The nanobody covers a largely helical surface on an EthD domain-containing protein from Mycenaceae, where aromatic side chains lie among polar and acidic ones, with nearby strand and loop residues completing the site. All structures here are predicted, and the effect of each edit is deduced from a computed assessment of the interface, not measured.

Target sequence: MSHRTDRVRIVVLLKRKPTLSKEEFHKHWTETHGPLFSSLDVVKRNLLKYEQAHINDPVLQQIMQMIPGAPTADWDGMAIFEAESYAKVFEVFQSEEYSKVIIPDDEKFVDRANWQMLPFDLNTVVDK

Starting nanobody, numbered sequentially along the chain: QVQLVESGGGLVQAGGSLRLSCAASRSLKGLPIMGWYRQAPGKQRELVADILVLGVTNYADSVKGRFTIARDNAKNTAYLQMNSLKPEDTAVYYCNARGLFTTKDELWGQGTQVTVSS

In silico complex, binder last:
Amino acid sequence: MSHRTDRVRIVVLLKRKPTLSKEEFHKHWTETHGPLFSSLDVVKRNLLKYEQAHINDPVLQQIMQMIPGAPTADWDGMAIFEAESYAKVFEVFQSEEYSKVIIPDDEKFVDRANWQMLPFDLNTVVDK
Amino acid sequence: QVQLVESGGGLVQAGGSLRLSCAASRSLKGLPIMGWYRQAPGKQRELVADILVLGVTNYADSVKGRFTIARDNAKNTAYLQMNSLKPEDTAVYYCNARGLFTTKDELWGQGTQVTVSS
């Protein structure tokens, strides 16, 4: 068995609301949503790690120029969750704290029609 | 038009048990969470327990160890087993079905009275 089994991981793929610039999306996620999410008691109890992967738009544009014609995903970010079990992650999303505090904030900056949720397992092949 | 049909409420002495059932009239696609809230006179409605279609459960601290929620996805039905009932559990219990990432799509039952006498 080469995949890590000590914790589970889910990524949520995010797109910004069409009315926001990329700068506005990244600023809100970093400065407002992130602190708000981490303030929840259920988050503090259940998550081992929460990371925001902000798409690096200048580097993405350079990559698109190097590989013309390749299909591209048009995502603005990835929210990465780690916990002892999938149940611990879903307890966060199922909570009243999340529904009352986080969902209204999501509606300010996320295009909720397009997000996707992907559970995954890590296999660390190179580790420096 | 999905409807939630509740049953199982009533009057019971302290220390007794009741089992609530909530059946959806059809599939609950888009509403993966079923559960119960309760409201006593003069108090705000509060979550008692809920259960995700995948089986993840959540309980209010006041009922942990005494209440057990379960669901039968094939029957679109949730069950709340209430043991060791206390007078403080007296309330109207409302079945609820709701979305995971939205506050706008939800269904409520009509409510059933649970009364626990001392």

At the start, the binder's CDR2 loop lies against target Ala87, Phe90 and Gln94, while CDR3 reaches across to target Phe93, Tyr98, Trp115 and Met117. Each mutant is built from, and compared with, the best design so far, called the reference.

## Mutant 1: N58Y

Binder Asn58, in CDR2, only grazes target Gln94. With tyrosine in its place, the mutant ranks worse. The complex cannot be modelled reliably, so there are no contacts to explain the loss.

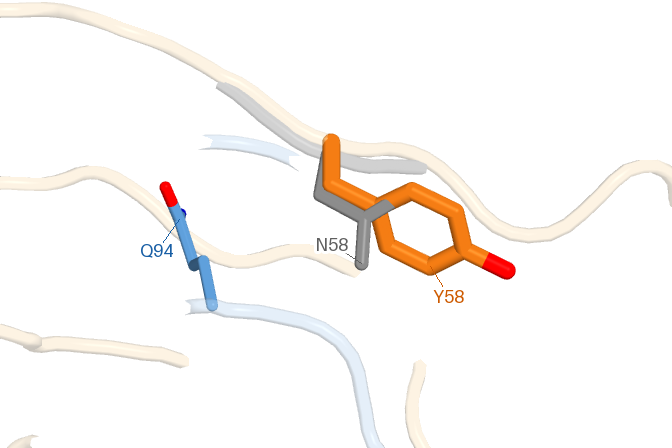
N58Y laid onto the earlier pose near target Gln94, with the old side chain gray, the new one orange and the target blue. These views use one predicted model apiece and draw its polar contacts as dashes; the text counts only contacts that most of the models share.

## Mutant 2: L52V

This edit shortens binder Leu52, a CDR2 residue resting on target Phe90. Computed binding goes down sharply, and no dependable pose emerges. Valine may be too short to make a useful contact from this position.

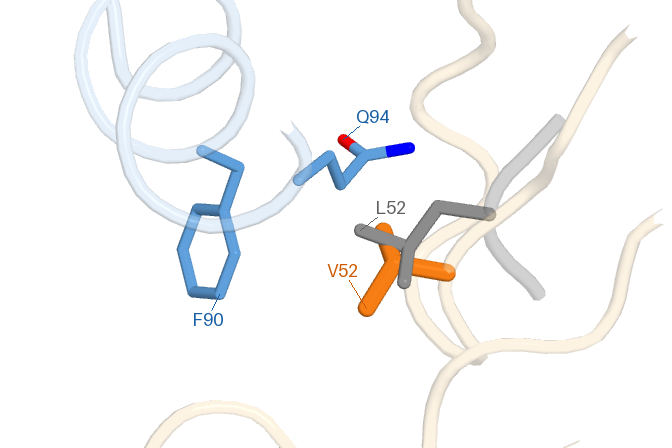
L52V with target Phe90 and Gln94.

## Mutant 3: L100M

In CDR3, binder Leu100 lies against target Phe90, Phe93 and Gln94. Methionine here is computed to be favorable, and L100M enters the reference. It touches the same three residues, so the gain may come from fit: a flexible, unbranched chain can settle closely against aromatic rings.

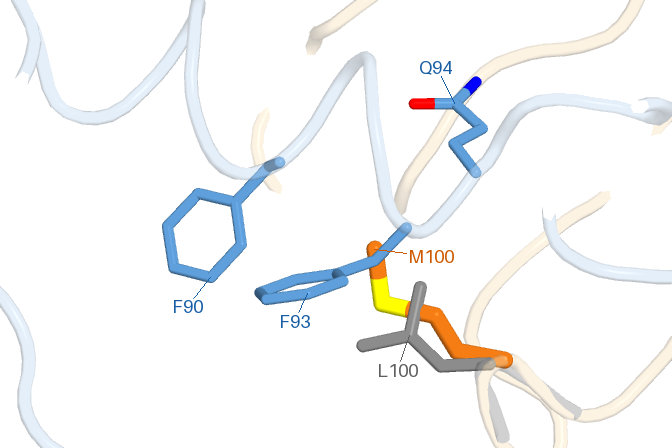
L100M with target Phe90, Phe93 and Gln94.

## Mutant 4: D50N

Binder Asp50, in CDR2, hydrogen-bonds to target Gln94. Its neutral counterpart, asparagine, ranks better and is carried forward. Asn50 bonds to both the side chain and the backbone of Gln94, and binder Tyr37 now meets target Glu96. The likely advantage is that an amide can donate hydrogen bonds as well as accept them, whereas a carboxylate only accepts.

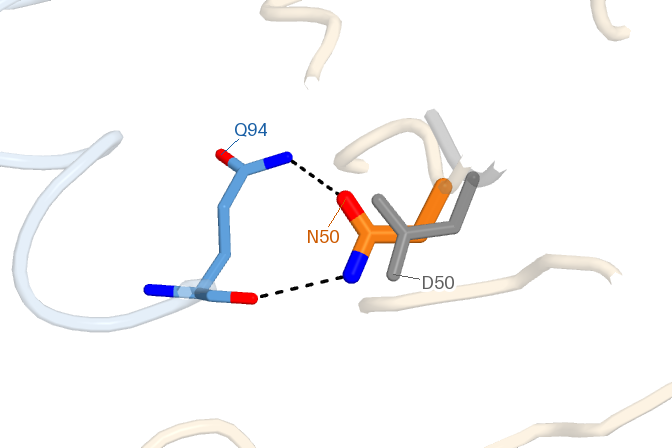
D50N beside target Gln94.

## Mutant 5: R98S

Serine replaces binder Arg98, a CDR3 residue that hydrogen-bonds to the backbone of target Gln94. The mutant ranks far worse. Its placement on the target is uncertain, but serine is probably too short to reach that backbone.

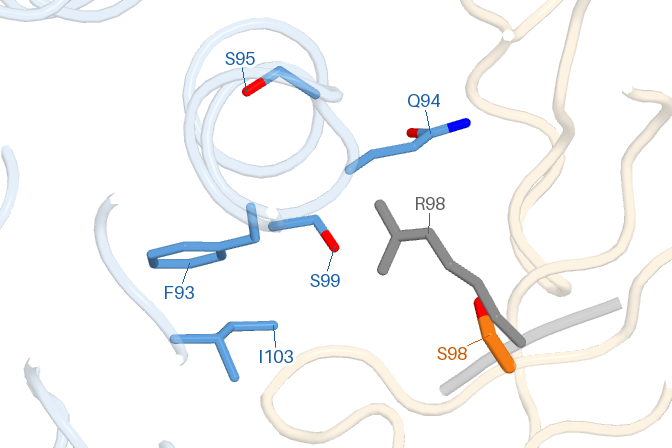
R98S with target Phe93, Gln94 and Ser99.

## Mutant 6: I33Y

Binder Ile33, in CDR1, sits against target Gln94. Tyrosine at this position is computed to be strongly unfavorable. No reliable complex is predicted, perhaps because the ring cannot fit the space that isoleucine fills.

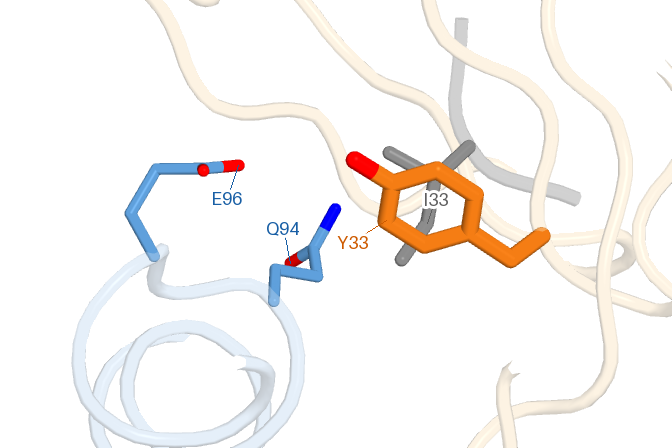
I33Y with target Gln94 and Glu96.

## Mutant 7: R98E

This edit reverses the charge of binder Arg98, which bonds to the backbone of target Gln94. Computed binding goes down steeply, leaving no trustworthy pose. Glutamate cannot donate a hydrogen bond to a backbone carbonyl, and its charge may also suit this acidic stretch of the target poorly.

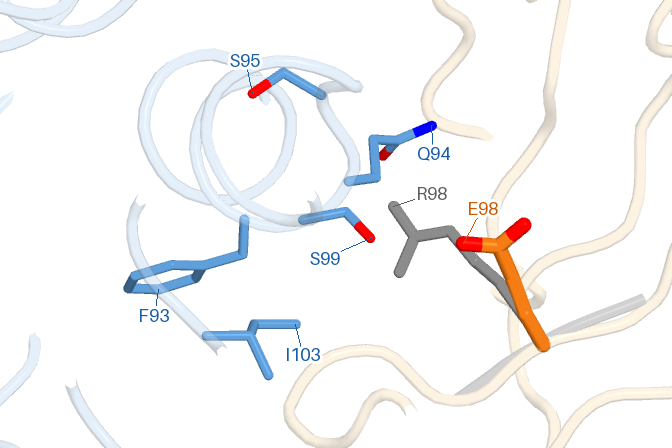
R98E with target Phe93, Gln94 and Ser99.

## Mutant 8: L52N

Binder Leu52, in contact with target Phe90, becomes a polar residue of similar size. The ranking is essentially unchanged, and the reference keeps leucine. Asn52 lies against target Gln94 instead and hydrogen-bonds to it. That bond plausibly offsets the lost nonpolar contact, an exchange that valine's side chain cannot offer.

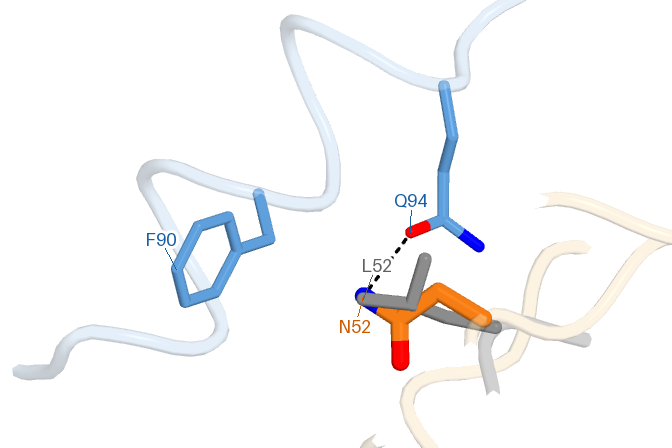
L52N with target Phe90 and Gln94.

## Mutant 9: T57N and F101W

Binder Thr57, in CDR2, brushes target Glu91 and Gln94. Binder Phe101, in CDR3, nestles among target Phe93, Tyr98, Trp115 and Met117, with its backbone bonded to target Arg112. Together, the two edits rank worse. Trp101 keeps the same partners, and Asn57 remains peripheral. The larger ring may crowd its site, but the contacts show no clear cause, and neither edit is tested alone.

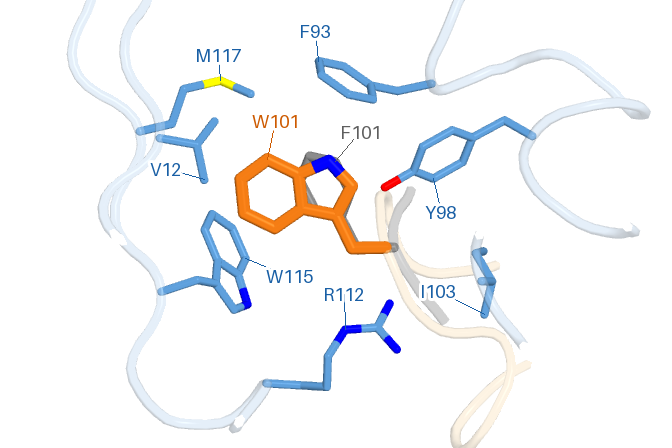
F101W among target Phe93, Tyr98, Trp115 and Met117.

## Mutant 10: N58R and T102S

Both binder residues make only faint contact: Asn58 with target Gln94 and Ser95, and Thr102, in CDR3, with target Ile103 and Arg112. The pair of edits is computed to be unfavorable. Ser102 gains a hydrogen bond to Arg112, while Arg58 lies along target Glu91, Gln94 and Ser95 but comes close to target Arg45. Repulsion between positive charges may outweigh the added contacts, although the serine could also contribute.

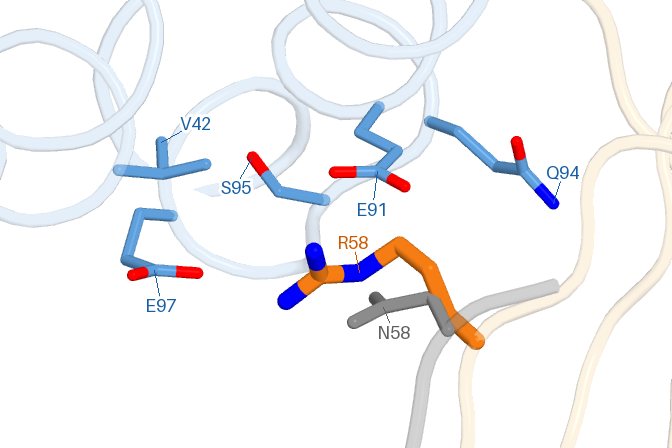
N58R with target Glu91, Gln94 and Ser95.

## Mutant 11: V56S and R98V

Binder Val56, in CDR2, covers target Ala87 and Phe90 and bonds through its backbone to target Gln94, whose own backbone is held by binder Arg98. With both replaced, computed binding goes far down. Ser56 adds a bond to Gln94 but gives up the nonpolar contacts, Val98 finds no lasting partner, and binder Tyr37 parts from target Glu96. The earlier Arg98 mutants suggest that losing arginine could be enough, leaving the effect of V56S unknown.

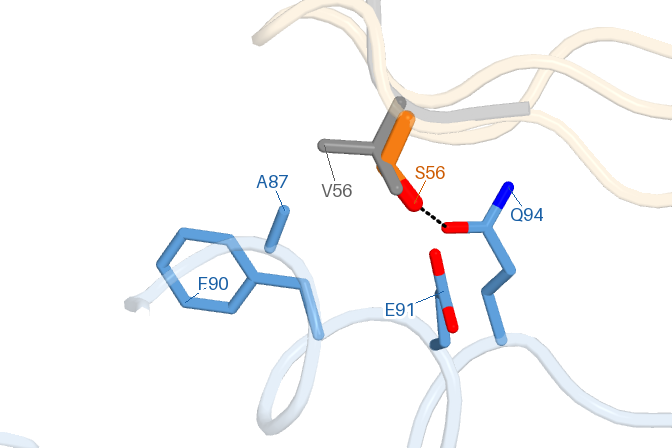
V56S with target Ala87, Phe90 and Gln94.

## Mutant 12: T102W

Tryptophan replaces binder Thr102, which skims target Ile103 and Arg112. This mutant ranks much worse. Yet Trp102 touches target Leu14, Asp106, Val110, Arg112 and Trp115, with hydrogen bonds to Asp106 and Arg112, and further contacts appear elsewhere. These gains do not explain the result. The bulky ring might strain the loop, and a larger interface need not be a better one.

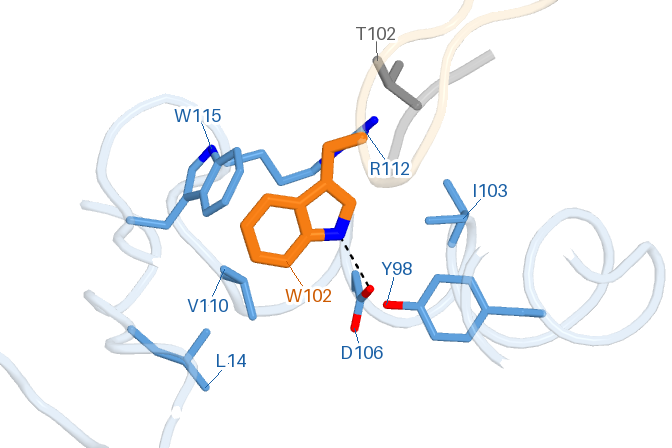
T102W with target Leu14, Asp106, Val110, Arg112 and Trp115.

## Mutant 13: R98H

Histidine takes the place of binder Arg98, the hydrogen-bond donor to the backbone of target Gln94. Computed binding goes down. His98 makes only glancing contact with target Ser99, and binder Tyr37 loses its hold on target Glu96. Histidine can donate a hydrogen bond, but it apparently lacks the reach.

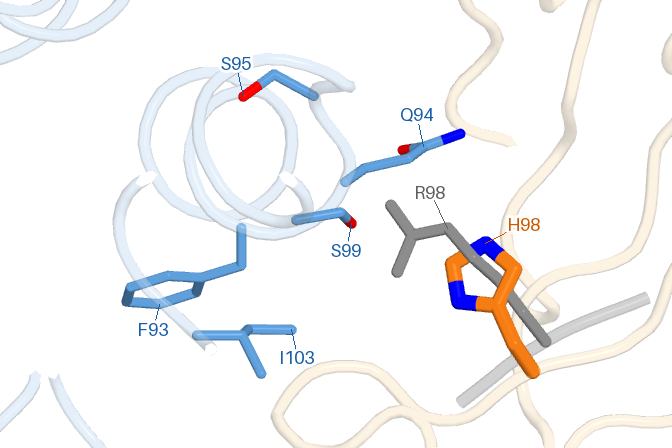
R98H with target Phe93, Gln94 and Ser99.

## Mutant 14: N58S

Binder Asn58, at the fringe of target Gln94 and Ser95, shrinks to serine. Computed binding holds about level, and the edit is not kept. Ser58 scarcely meets Gln94, so one marginal contact seems to stand in for another.

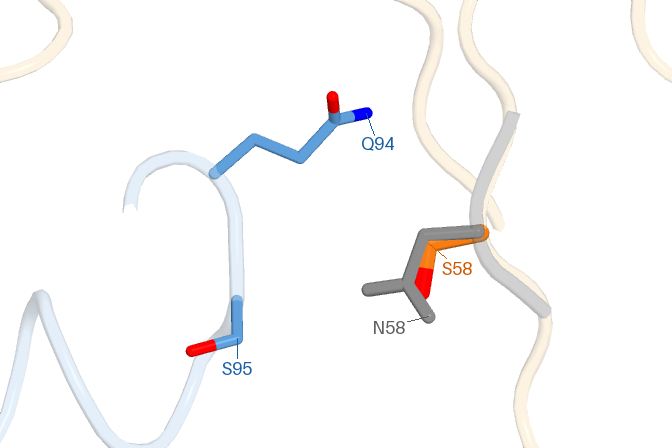
N58S with target Gln94 and Ser95.

## Mutant 15: N50L

Binder Asn50 bonds to both the backbone and the side chain of target Gln94. Leucine, similar in size but nonpolar, is computed to be highly unfavorable. It still touches Gln94 but forms neither bond. Taken with D50N, this suggests that the position depends on hydrogen bonding more than on filling space.

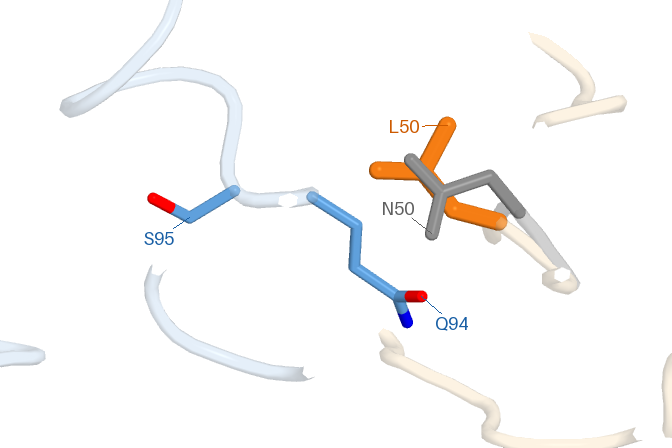
N50L with target Gln94 and Ser95.

## Mutant 16: N58Y and F101L

Binder Asn58 lightly touches target Gln94 and Ser95, while binder Phe101 sits among target Phe93, Tyr98, Trp115 and Met117. The double mutant ranks better and becomes the reference.

Tyr58 lies across target Glu91, Gln94 and Ser95. Leu101 keeps the nonpolar partners and adds target Val12, though the backbone bond to target Arg112 disappears. At target Glu96, a backbone bond from binder Leu47 replaces the contacts of binder Tyr37. Binder Thr103 meets target Ile103, and binder Arg98 releases the Gln94 backbone.

Because N58Y alone ranks worse in the starting design, either leucine supplies the gain or tyrosine helps only in its new surroundings. This mutant cannot distinguish the two.

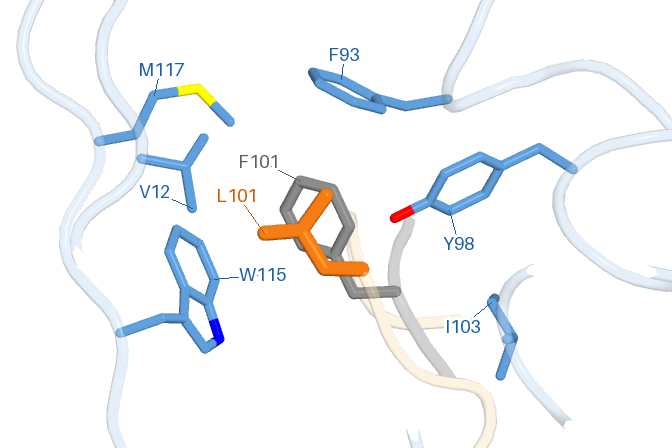
F101L among target Val12, Phe93, Tyr98, Trp115 and Met117.

## Mutant 17: Y58R and M100F

Binder Tyr58 covers target Glu91, Gln94 and Ser95, and binder Met100 rests on target Phe90 and Phe93. Editing both sends computed binding sharply down. Arg58 keeps the tyrosine's partners but again approaches target Arg45. Phe100 adds target Met117, while other contacts shift, with binder Val56 leaving Phe90 and binder Thr103 leaving target Ile103. Charge repulsion, a rigid ring in place of a pliable chain, or both may be responsible.

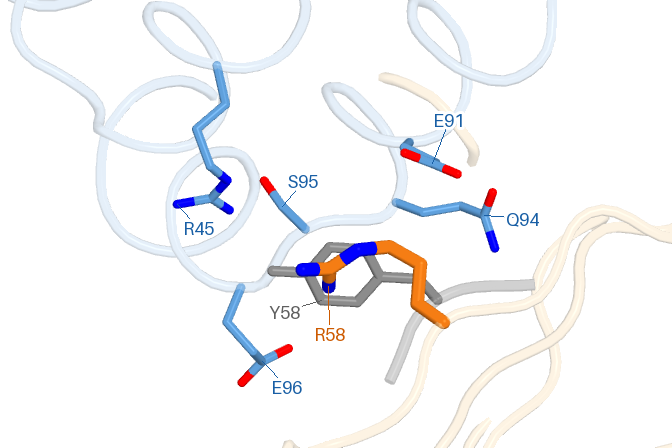
Y58R with target Arg45, Glu91, Gln94 and Ser95.

## Mutant 18: I33D

Aspartate replaces binder Ile33, which leans on target Gln94. The mutant ranks far worse and has no well-defined pose. Considered alongside I33Y, the result suggests a need for a nonpolar side chain of moderate size.

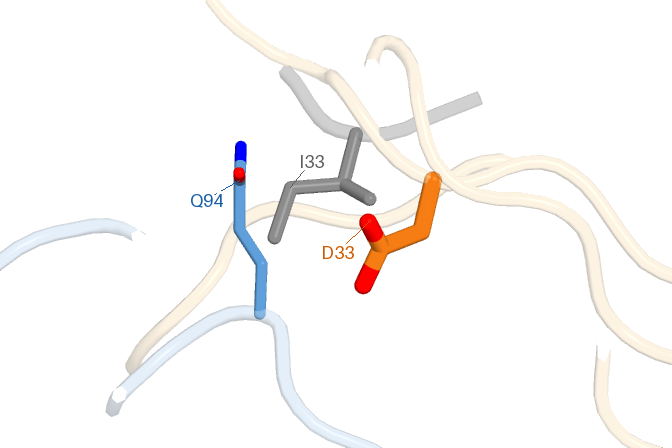
I33D beside target Gln94.

## The resulting design

The best design overall is mutant 16, carrying D50N, N58Y, L100M and F101L. It ranks far better than the starting nanobody, and its interface is predicted with confidence.

Final sequence: QVQLVESGGGLVQAGGSLRLSCAASRSLKGLPIMGWYRQAPGKQRELVANILVLGVTYYADSVKGRFTIARDNAKNTAYLQMNSLKPEDTAVYYCNARGMLTTKDELWGQGTQVTVSS

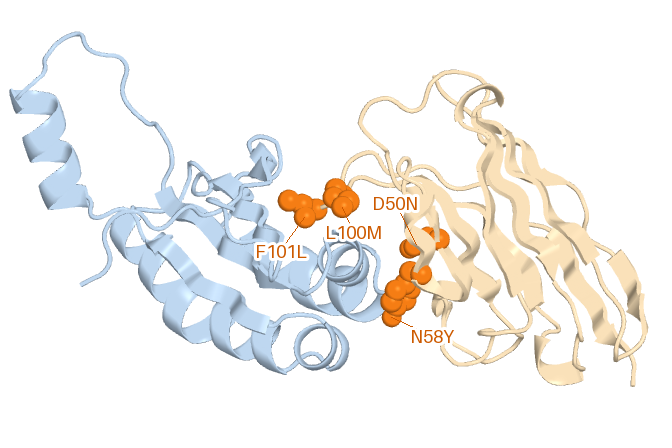
The final complex, with the target pale blue, the binder pale orange and the side chains that differ from the start as orange spheres.

## What the target wants from a binder

The predictions favor a binder that surrounds target Gln94, with a hydrogen-bonding amide at binder position 50, a compact nonpolar residue at 33 and a backbone bond from Val56. They also favor arginine at 98, probably for its long reach to the target backbone, which it meets at Phe93 in the final design.

Over the nonpolar patch formed by target Phe90, Phe93, Tyr98, Trp115 and Met117, the best-ranked binder places methionine at 100 and leucine at 101, supported by Leu52, Leu54 and Val56. Position 52 also accepts asparagine. Tyr58 and Leu101 are supported only as a pair.

The predictions argue against replacing binder Arg98, and against leucine at 50, valine at 52, tyrosine or aspartate at 33, and tryptophan at 102. Larger rings at 100 and 101, and a positive charge at 58 near target Arg45, also look best avoided, although that evidence comes only from combined edits.